The starting design is a 74-residue minibinder directed at Prp, a ribosomal-processing cysteine protease from Bacillota.

Target sequence: MIEGKIIKNEAKDIISISVMGHADSDEYGEDIICAAVSIYLTNTINTLTEIVEVEDFIEYEIGEGHFLLNVYYDNLDLEKKRETTLILESLKLALTSVEDSYGEYIKIVTEEVQ

Starting design: MSFRLVEVLEYPSSNGDKEFLLHFANDAGNYFARYVVIPAEMGNPSPEEVQRIVQEAAEEYIRRLEAFVERREQ

Modelled complex:
Amino acid sequence: MIEGKIIKNEAKDIISISVMGHADSDEYGEDIICAAVSIYLTNTINTLTEIVEVEDFIEYEIGEGHFLLNVYYDNLDLEKKRETTLILESLKLALTSVEDSYGEYIKIVTEEVQ
Amino acid sequence: MSFRLVEVLEYPSSNGDKEFLLHFANDAGNYFARYVVIPAEMGNPSPEEVQRIVQEAAEEYIRRLEAFVERREQ
């Protein structure tokens, strides 16, 4: 089971995304879903670091069975904030779309914090 | 702006490791998640030992998070 958590602040900006789990089973569906999720996560990091160039405003970790992305918006220039929020909402859409199609293998929870 | 540990989530692992996500928040609305692992080769620590390891990791992460925020606010 892949478990994702998306944290939004009061302004509705995505400030944290975590994805836990890996293809521990021999089930065919989990292998494909793990690969798809991994590509979405990697592409998002590469886009933020290499295209938007906001590496100084994010912190991330990618390892076996876990992915973390934390975003710090304070003092981030308005244009880059717009680009970052669009990319992160696109990632959320991708993950929830995978959940919609493969809900027995992946669960995505979105929470707001105060 | 002090961070505090607001949630600890434990995840099952197939290789005997104990895996946790620690969530931190401060009053300015910043929120960070961190991964902690207790490797299987450490044996089977007691619940009290696990709590100590997680608490020590949380304290270290809080120091790192405060430094991270201070650098971006300069």

Every structure and outcome here comes from computer prediction, and none from the lab.

The binder lays three strands and a helix against the target. Binder Y11, L21 and Y35 gather around target M20, while binder E7 and H23 meet target K5. On the third strand, binder Y31 rests against target I7, I15, S16 and V113, and A33 makes a backbone hydrogen bond to target N70. From the helix, binder F68, V69, R72 and E73 surround target Y72. Each step is compared with the working design, the best one so far.

## Step 1: Strands and helix

We begin with Y11->W + N30->V + A33->Y + L65->H. Binder Y11 touches target E3 and M20, N30 touches target Y72, A33 bonds to target N70, and L65 grazes target E59.

The combination is worth a look, because it severely impairs predicted binding. The binder can no longer be placed reliably, so there are no new contacts to read. A tyrosine at 33 may crowd the interface, but any of the substitutions could be responsible. We keep the starting design.

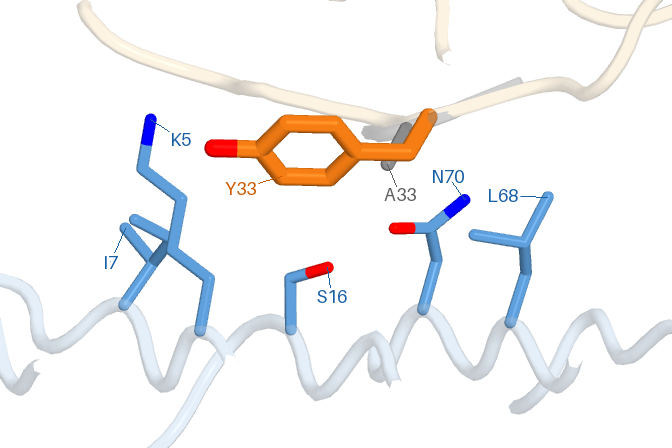
A33->Y near target K5, I7, S16, L68 and N70, with the old side chain gray, the new one orange and target residues blue. Here and below, any dashes link polar atoms that lie close in one sampled model; the text goes by what most predictions agree on, which may be fewer bonds.

## Step 2: Position 23

H23->Y replaces a second-strand histidine that lies against target K5.

Predicted binding under H23->Y is improved. The tyrosine keeps the K5 contact and adds a hydrogen bond to target S18, probably because its hydroxyl reaches farther than histidine can. Binder F32 also gains contact with target V71 and Y72, and binder F68 with target E59. This becomes the working design.

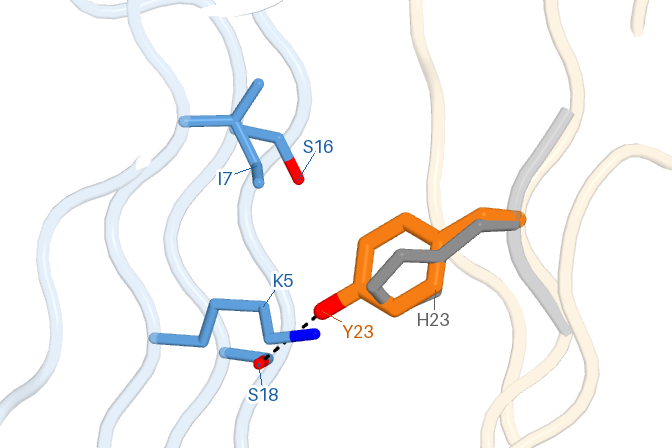
H23->Y beside target K5, I7, S16 and S18.

## Step 3: Two tryptophans and the helix

Next comes Y31->W + Y35->W + V69->A + R71->M. Binder Y31 covers target I7, I15 and V113, Y35 covers target M20 and H66, and V69 touches target Y72. Binder R71 has no lasting partner.

It would seem that this set leaves predicted affinity much lower. No trustworthy arrangement of the complex emerges. The tryptophans may be too bulky, or alanine too small to reach target Y72, but we cannot separate these possibilities. The set is dropped.

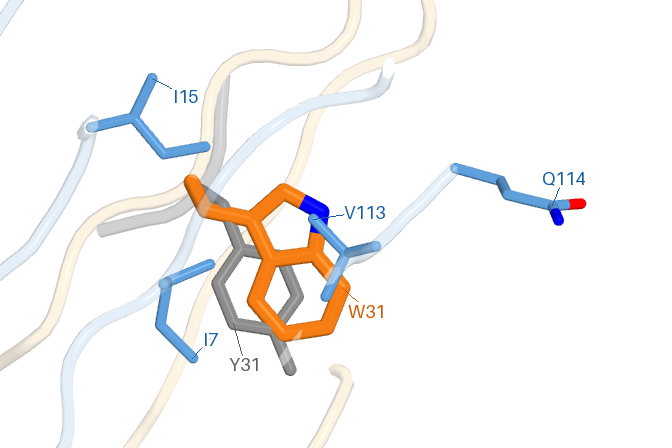
Y31->W beside target I7, I15, V113 and Q114.

## Step 4: Position 31

Y31->V acts alone on the tyrosine that covers target I7, I15 and V113.

Modelled engagement of the target by the Y31->V variant intensifies. Valine retains I7 and I15, while binder Y23 now reaches target I7 and binder Y61 hydrogen-bonds to target E59. Binder R34 loses its salt bridge to that glutamate, and F32 its contact with target V71. A compact, beta-branched residue suits a strand and may let the surfaces settle together better. We carry V31 forward.

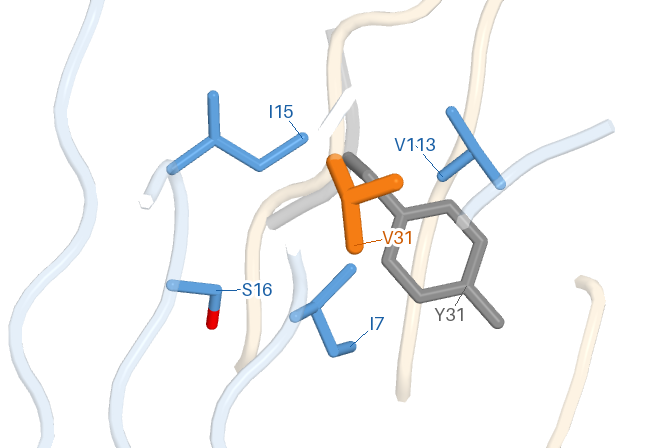
Y31->V among target I7, I15, S16 and V113.

## Step 5: Charge and side-chain size

Consider L9->D + A33->I + R34->H + E73->N. Binder L9 only brushes target K5, as R34 does target E61 and L68. Binder A33 offers just its backbone bond to target N70, and E73 hydrogen-bonds to target Y72.

Put simply, the model has this binder sticking more tightly. D9 forms a salt bridge with target K5. I33 keeps the backbone bond and adds contact with target I7, S16 and L68, while H34 stays marginal. N73 hydrogen-bonds to target Y72 and N75, and removes a negative charge that began near target D74. Binder Y23 switches its hydrogen bond from target S18 to K5, and V31 gains a backbone bond to target S16.

Better charge matching and fuller hydrophobic packing are both plausible reasons, though no substitution can be credited alone. All four enter the working design.

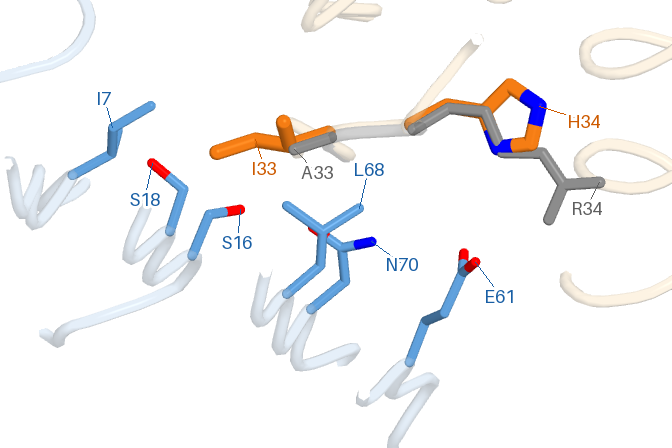
A33->I and R34->H near target I7, S16, S18, E61, L68 and N70.

## Step 6: An isomer and shorter side chains

Now take E7->D + I33->L + Y61->D + F68->L. Binder E7 skims target K5, and I33 sits against target I7, S16 and L68. Binder Y61 hydrogen-bonds to target E59, and F68 lies against target F57, I58 and Y72.

This set merits attention because it sharply weakens predicted binding. The model finds no dependable placement. Aspartate at 61 could repel target E59, and leucine at 68 offers less surface than a ring, but neither idea is tested separately. The working design stands.

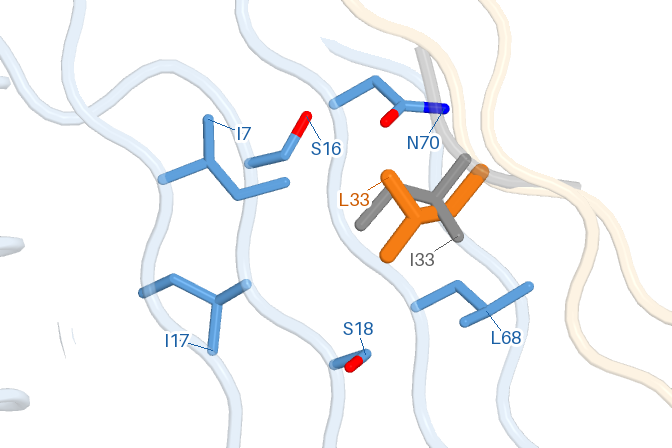
I33->L near target I7, S16, S18, L68 and N70.

## Step 7: Position 44

N44->D adds a charge at a binder loop position with no persistent target contact.

Computed binding under N44->D is essentially preserved. The aspartate finds no partner either, which probably explains the indifference. We keep N44.

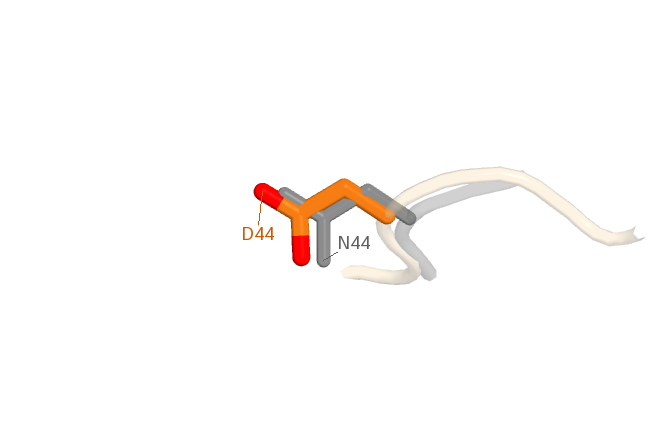
N44->D, with no target residue near enough to draw.

## Step 8: The central strands

Here we make Y23->F + V31->Y + I33->A + H34->F. Binder Y23 hydrogen-bonds to target K5 and touches I7. Binder V31 contacts target I7, I15 and V113 and bonds to S16, I33 contacts target I7, S16 and L68, and H34 grazes target L68.

It appears that these substitutions leave predicted affinity lower. F23 still touches target K5 but cannot make the hydroxyl's bond. Y31 keeps the hydrophobic contacts without the S16 bond, and A33 retains only its backbone bond to target N70. Binder F34 and F32 reach target E59, while Y61 loses it and F68 loses target F57. The decline fits the earlier preference for valine over tyrosine at 31, though the other losses may contribute. Nothing is retained.

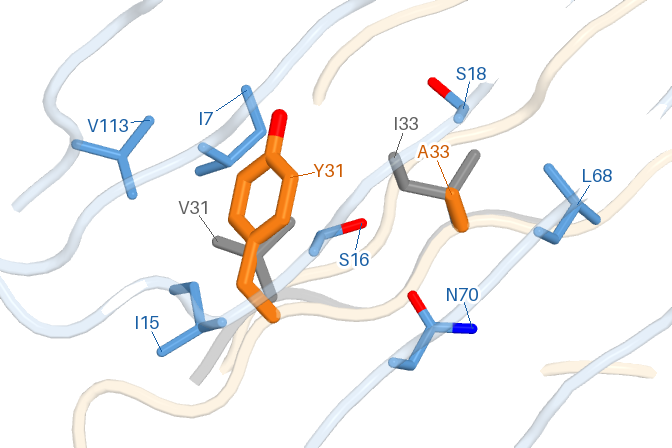
V31->Y and I33->A near target I7, I15, S16, L68, N70 and V113.

## Step 9: Around target M20

Y11->I + E19->I + L21->I + Y35->Q changes the binder residues surrounding target M20. Y11, L21 and Y35 all rest on it, while E19 just reaches it. L21 and Y35 also contact target L68, and Y35 target H66.

Predicted engagement by this variant wanes greatly. I11, I19 and Q35 all touch target M20, and Q35 hydrogen-bonds to target S18 and the F67 backbone. Yet I21 makes only glancing contact, and neither it nor Q35 covers target L68. Binder Y23 and V31 lose contacts too. New hydrogen bonds apparently cannot offset the poorer packing, and we discard the set.

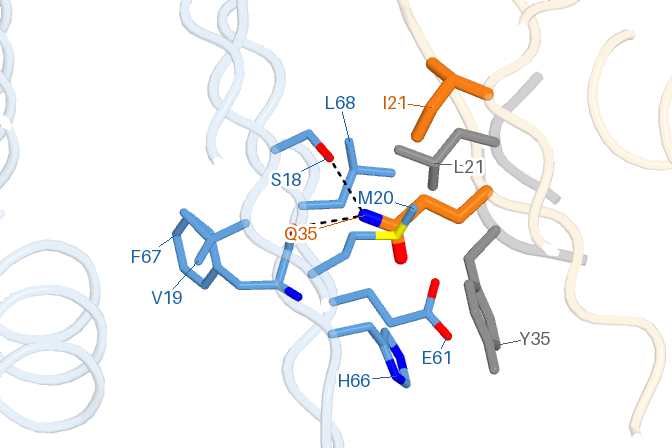
Y35->Q and L21->I near target S18, M20, H66, F67 and L68.

## Step 10: From target K5 to Y72

The substitutions are D9->L + F32->L + Y61->W + R72->Q. Binder D9 pairs with target K5, F32 contacts target N70 and Y72, and Y61 bonds to target E59. Binder R72 lies along target D56, F57 and Y72, with hydrogen bonds to D56 and N75.

In short, this binder is expected to stick far less tightly. Its position on the target becomes uncertain. Altering so many contacting side chains may remove too much support, though their shares are unknown. The working design is unchanged.

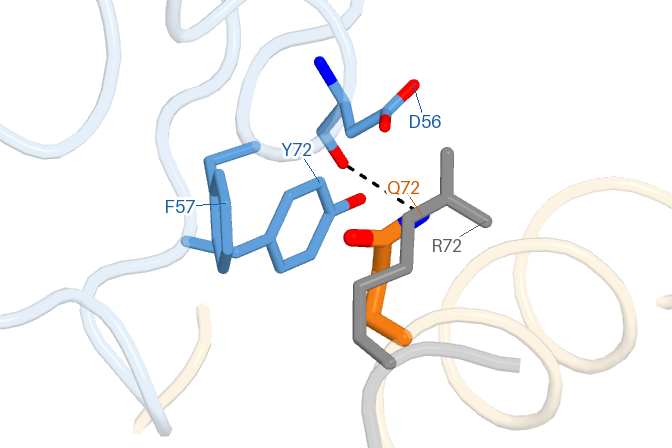
R72->Q beside target D56, F57 and Y72.

## Step 11: Position 41

E41->S removes a charge from a binder loop that has no regular contact with the target here.

E41->S is worth a look, because it hardly moves predicted binding. Serine also stays clear of the target, so this charge seems to contribute little. We keep E41.

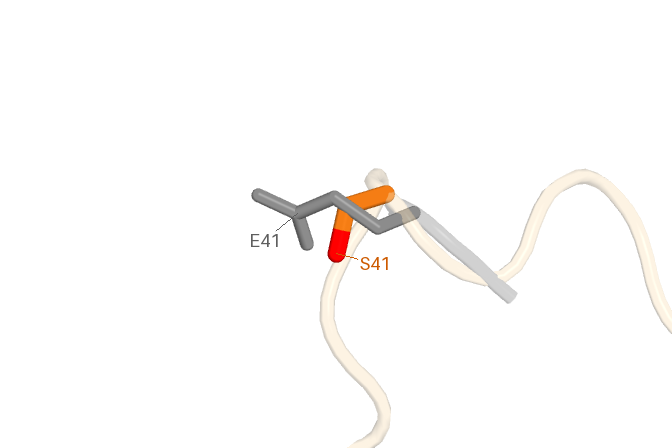
E41->S, with no target residue within drawing range.

## Step 12: Position 32

F32->V replaces a third-strand ring that rests against target N70 and Y72.

Modelled binding under F32->V is severely impaired. Valine still touches both residues, and binder L65 and R72 even gain contacts. However, binder N30 loses its packing against target Y72, Y61 against target E59, and F68 against target F57. The ring may brace these neighbors in a way a small side chain cannot. F32 stays.

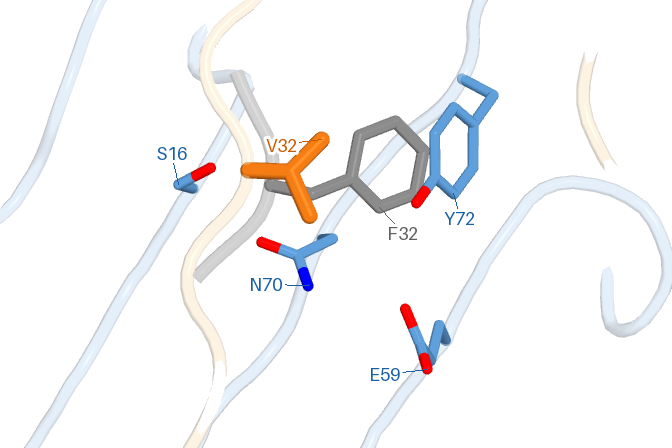
F32->V near target S16, E59, N70 and Y72.

## Step 13: Position 59

E59->D shortens the binder's own E59, a helix residue without a stable target contact.

It would seem that E59->D leaves computed affinity about where it was. Aspartate keeps the charge and likewise engages nothing, so length probably matters little here. It is not adopted.

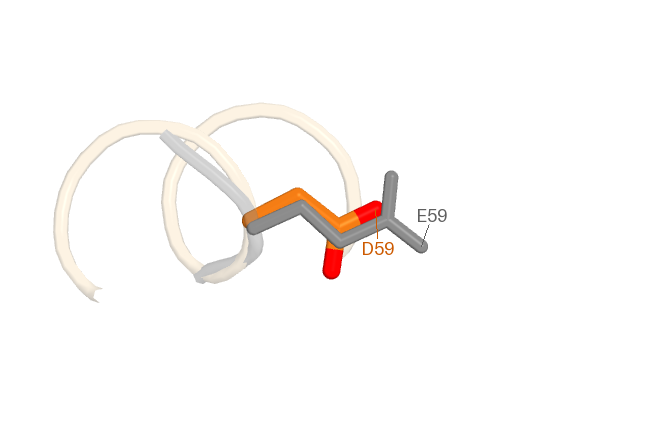
Binder E59->D, with no target residue close enough to show.

## Step 14: Position 45

P45->L replaces a binder loop proline that makes no sustained contact with the target.

Predicted engagement by the P45->L variant persists almost unchanged. Leucine gains no contact, and any added loop flexibility appears not to affect the interface. We retain P45.

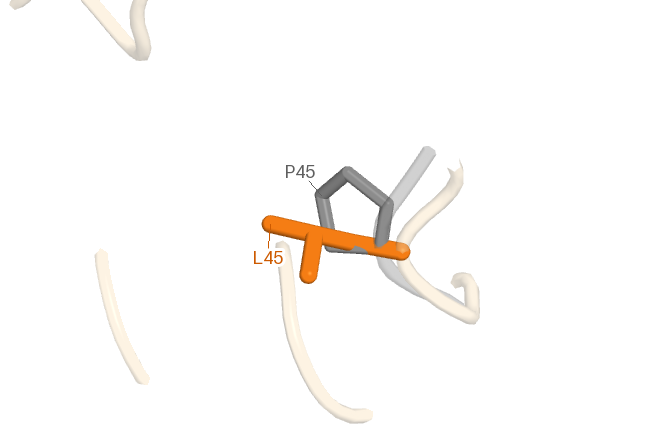
P45->L, with no target residue nearby to draw.

## Step 15: Position 21

L21->E puts a charge where the binder's leucine nestles against target M20 and L68.

Put simply, L21->E is predicted to make this binder stick much less tightly. Glutamate keeps M20 and hydrogen-bonds to target S18, but gives up L68. Binder Y23 and I33 also lose target I7. One hydrogen bond probably cannot repay the cost of placing a carboxylate on a hydrophobic patch. Isoleucine also missed L68 in step 9, suggesting that shape matters too. L21 stays.

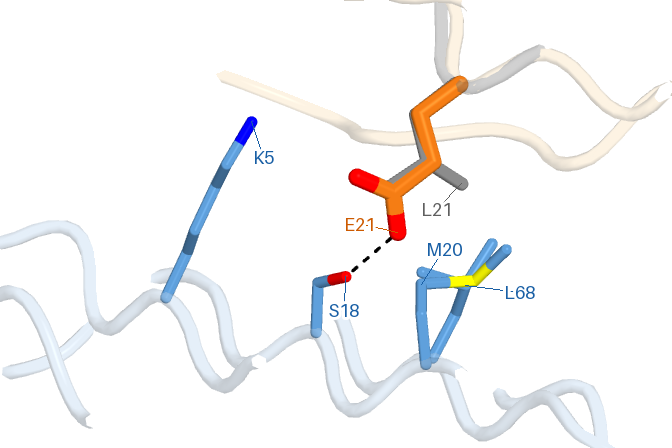
L21->E beside target K5, S18, M20 and L68.

## Step 16: Position 35

Y35->H offers a smaller ring where the binder's tyrosine covers target M20, H66 and L68.

Y35->H deserves a look because it barely shifts predicted binding. Histidine gives up M20 but stays against H66 and L68, and adds a hydrogen bond to H66. The gain and loss may roughly cancel. We keep Y35.

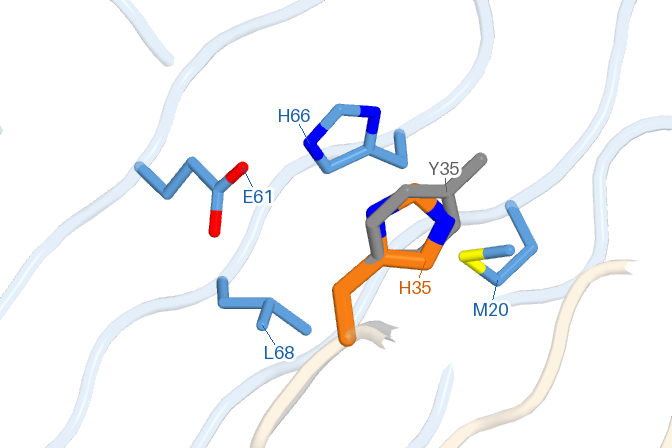
Y35->H near target M20, E61, H66 and L68.

## Step 17: The helix face and position 34

We turn to H34->K + Y61->F + F68->V + N73->A. Binder H34 brushes target L68, and Y61 bonds to target E59. Binder F68 contacts target F57, I58 and Y72, and N73 bonds to target Y72 and N75.

Predicted binding under this set is greatly impaired. K34 gains a salt bridge with target E61, but F61 and A73 lose their predecessors' hydrogen bonds, and V68 reaches only target Y72. The combined losses along the helix probably outweigh the new charge pair, and the set is dropped.

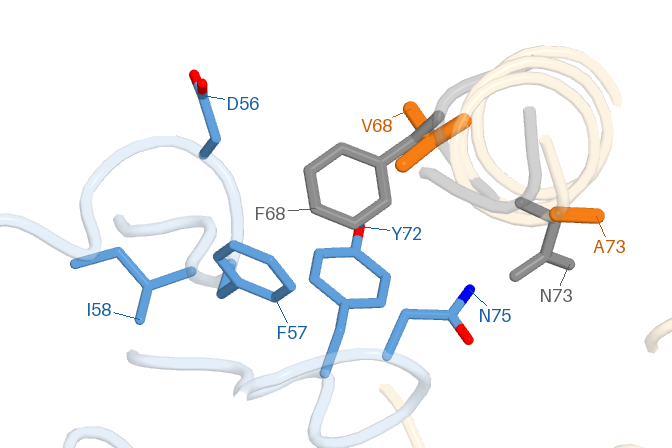
F68->V and N73->A near target D56, F57, I58, Y72 and N75.

## The resulting design

The best design is the one from step 5, carrying L9->D + H23->Y + Y31->V + A33->I + R34->H + E73->N. Its predicted binding is far better than the start's, and its interface is modelled with confidence.

Final design: MSFRLVEVDEYPSSNGDKEFLLYFANDAGNVFIHYVVIPAEMGNPSPEEVQRIVQEAAEEYIRRLEAFVERRNQ

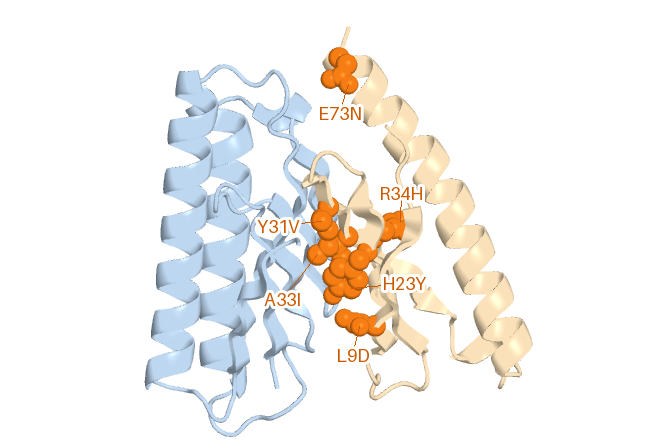
The whole final complex, with the target pale blue, the binder pale orange and side chains that differ from the start as orange spheres.

## What this target wants

The predictions favor hydrophobic side chains of the appropriate size across the target's strands. Single substitutions give the clearest evidence: leucine at binder 21 against target M20 and L68, tyrosine at 23 beside target K5, compact valine at 31 against target I7 and I15, and phenylalanine at 32 against target N70 and Y72. Either tyrosine or histidine serves at 35.

Combined substitutions suggest, less firmly, an acid at binder 9 for target K5, isoleucine at 33 over target I7 and L68, and a helix presenting Y61 to target E59 and F68, R72 and N73 around target Y72. The substitutions tried at binder 41, 44, 45 and 59 make little difference.

The predictions argue against a negative charge at binder 21, a small side chain at 32, a bulky ring at 31, and trading established packing for an isolated hydrogen bond or salt bridge.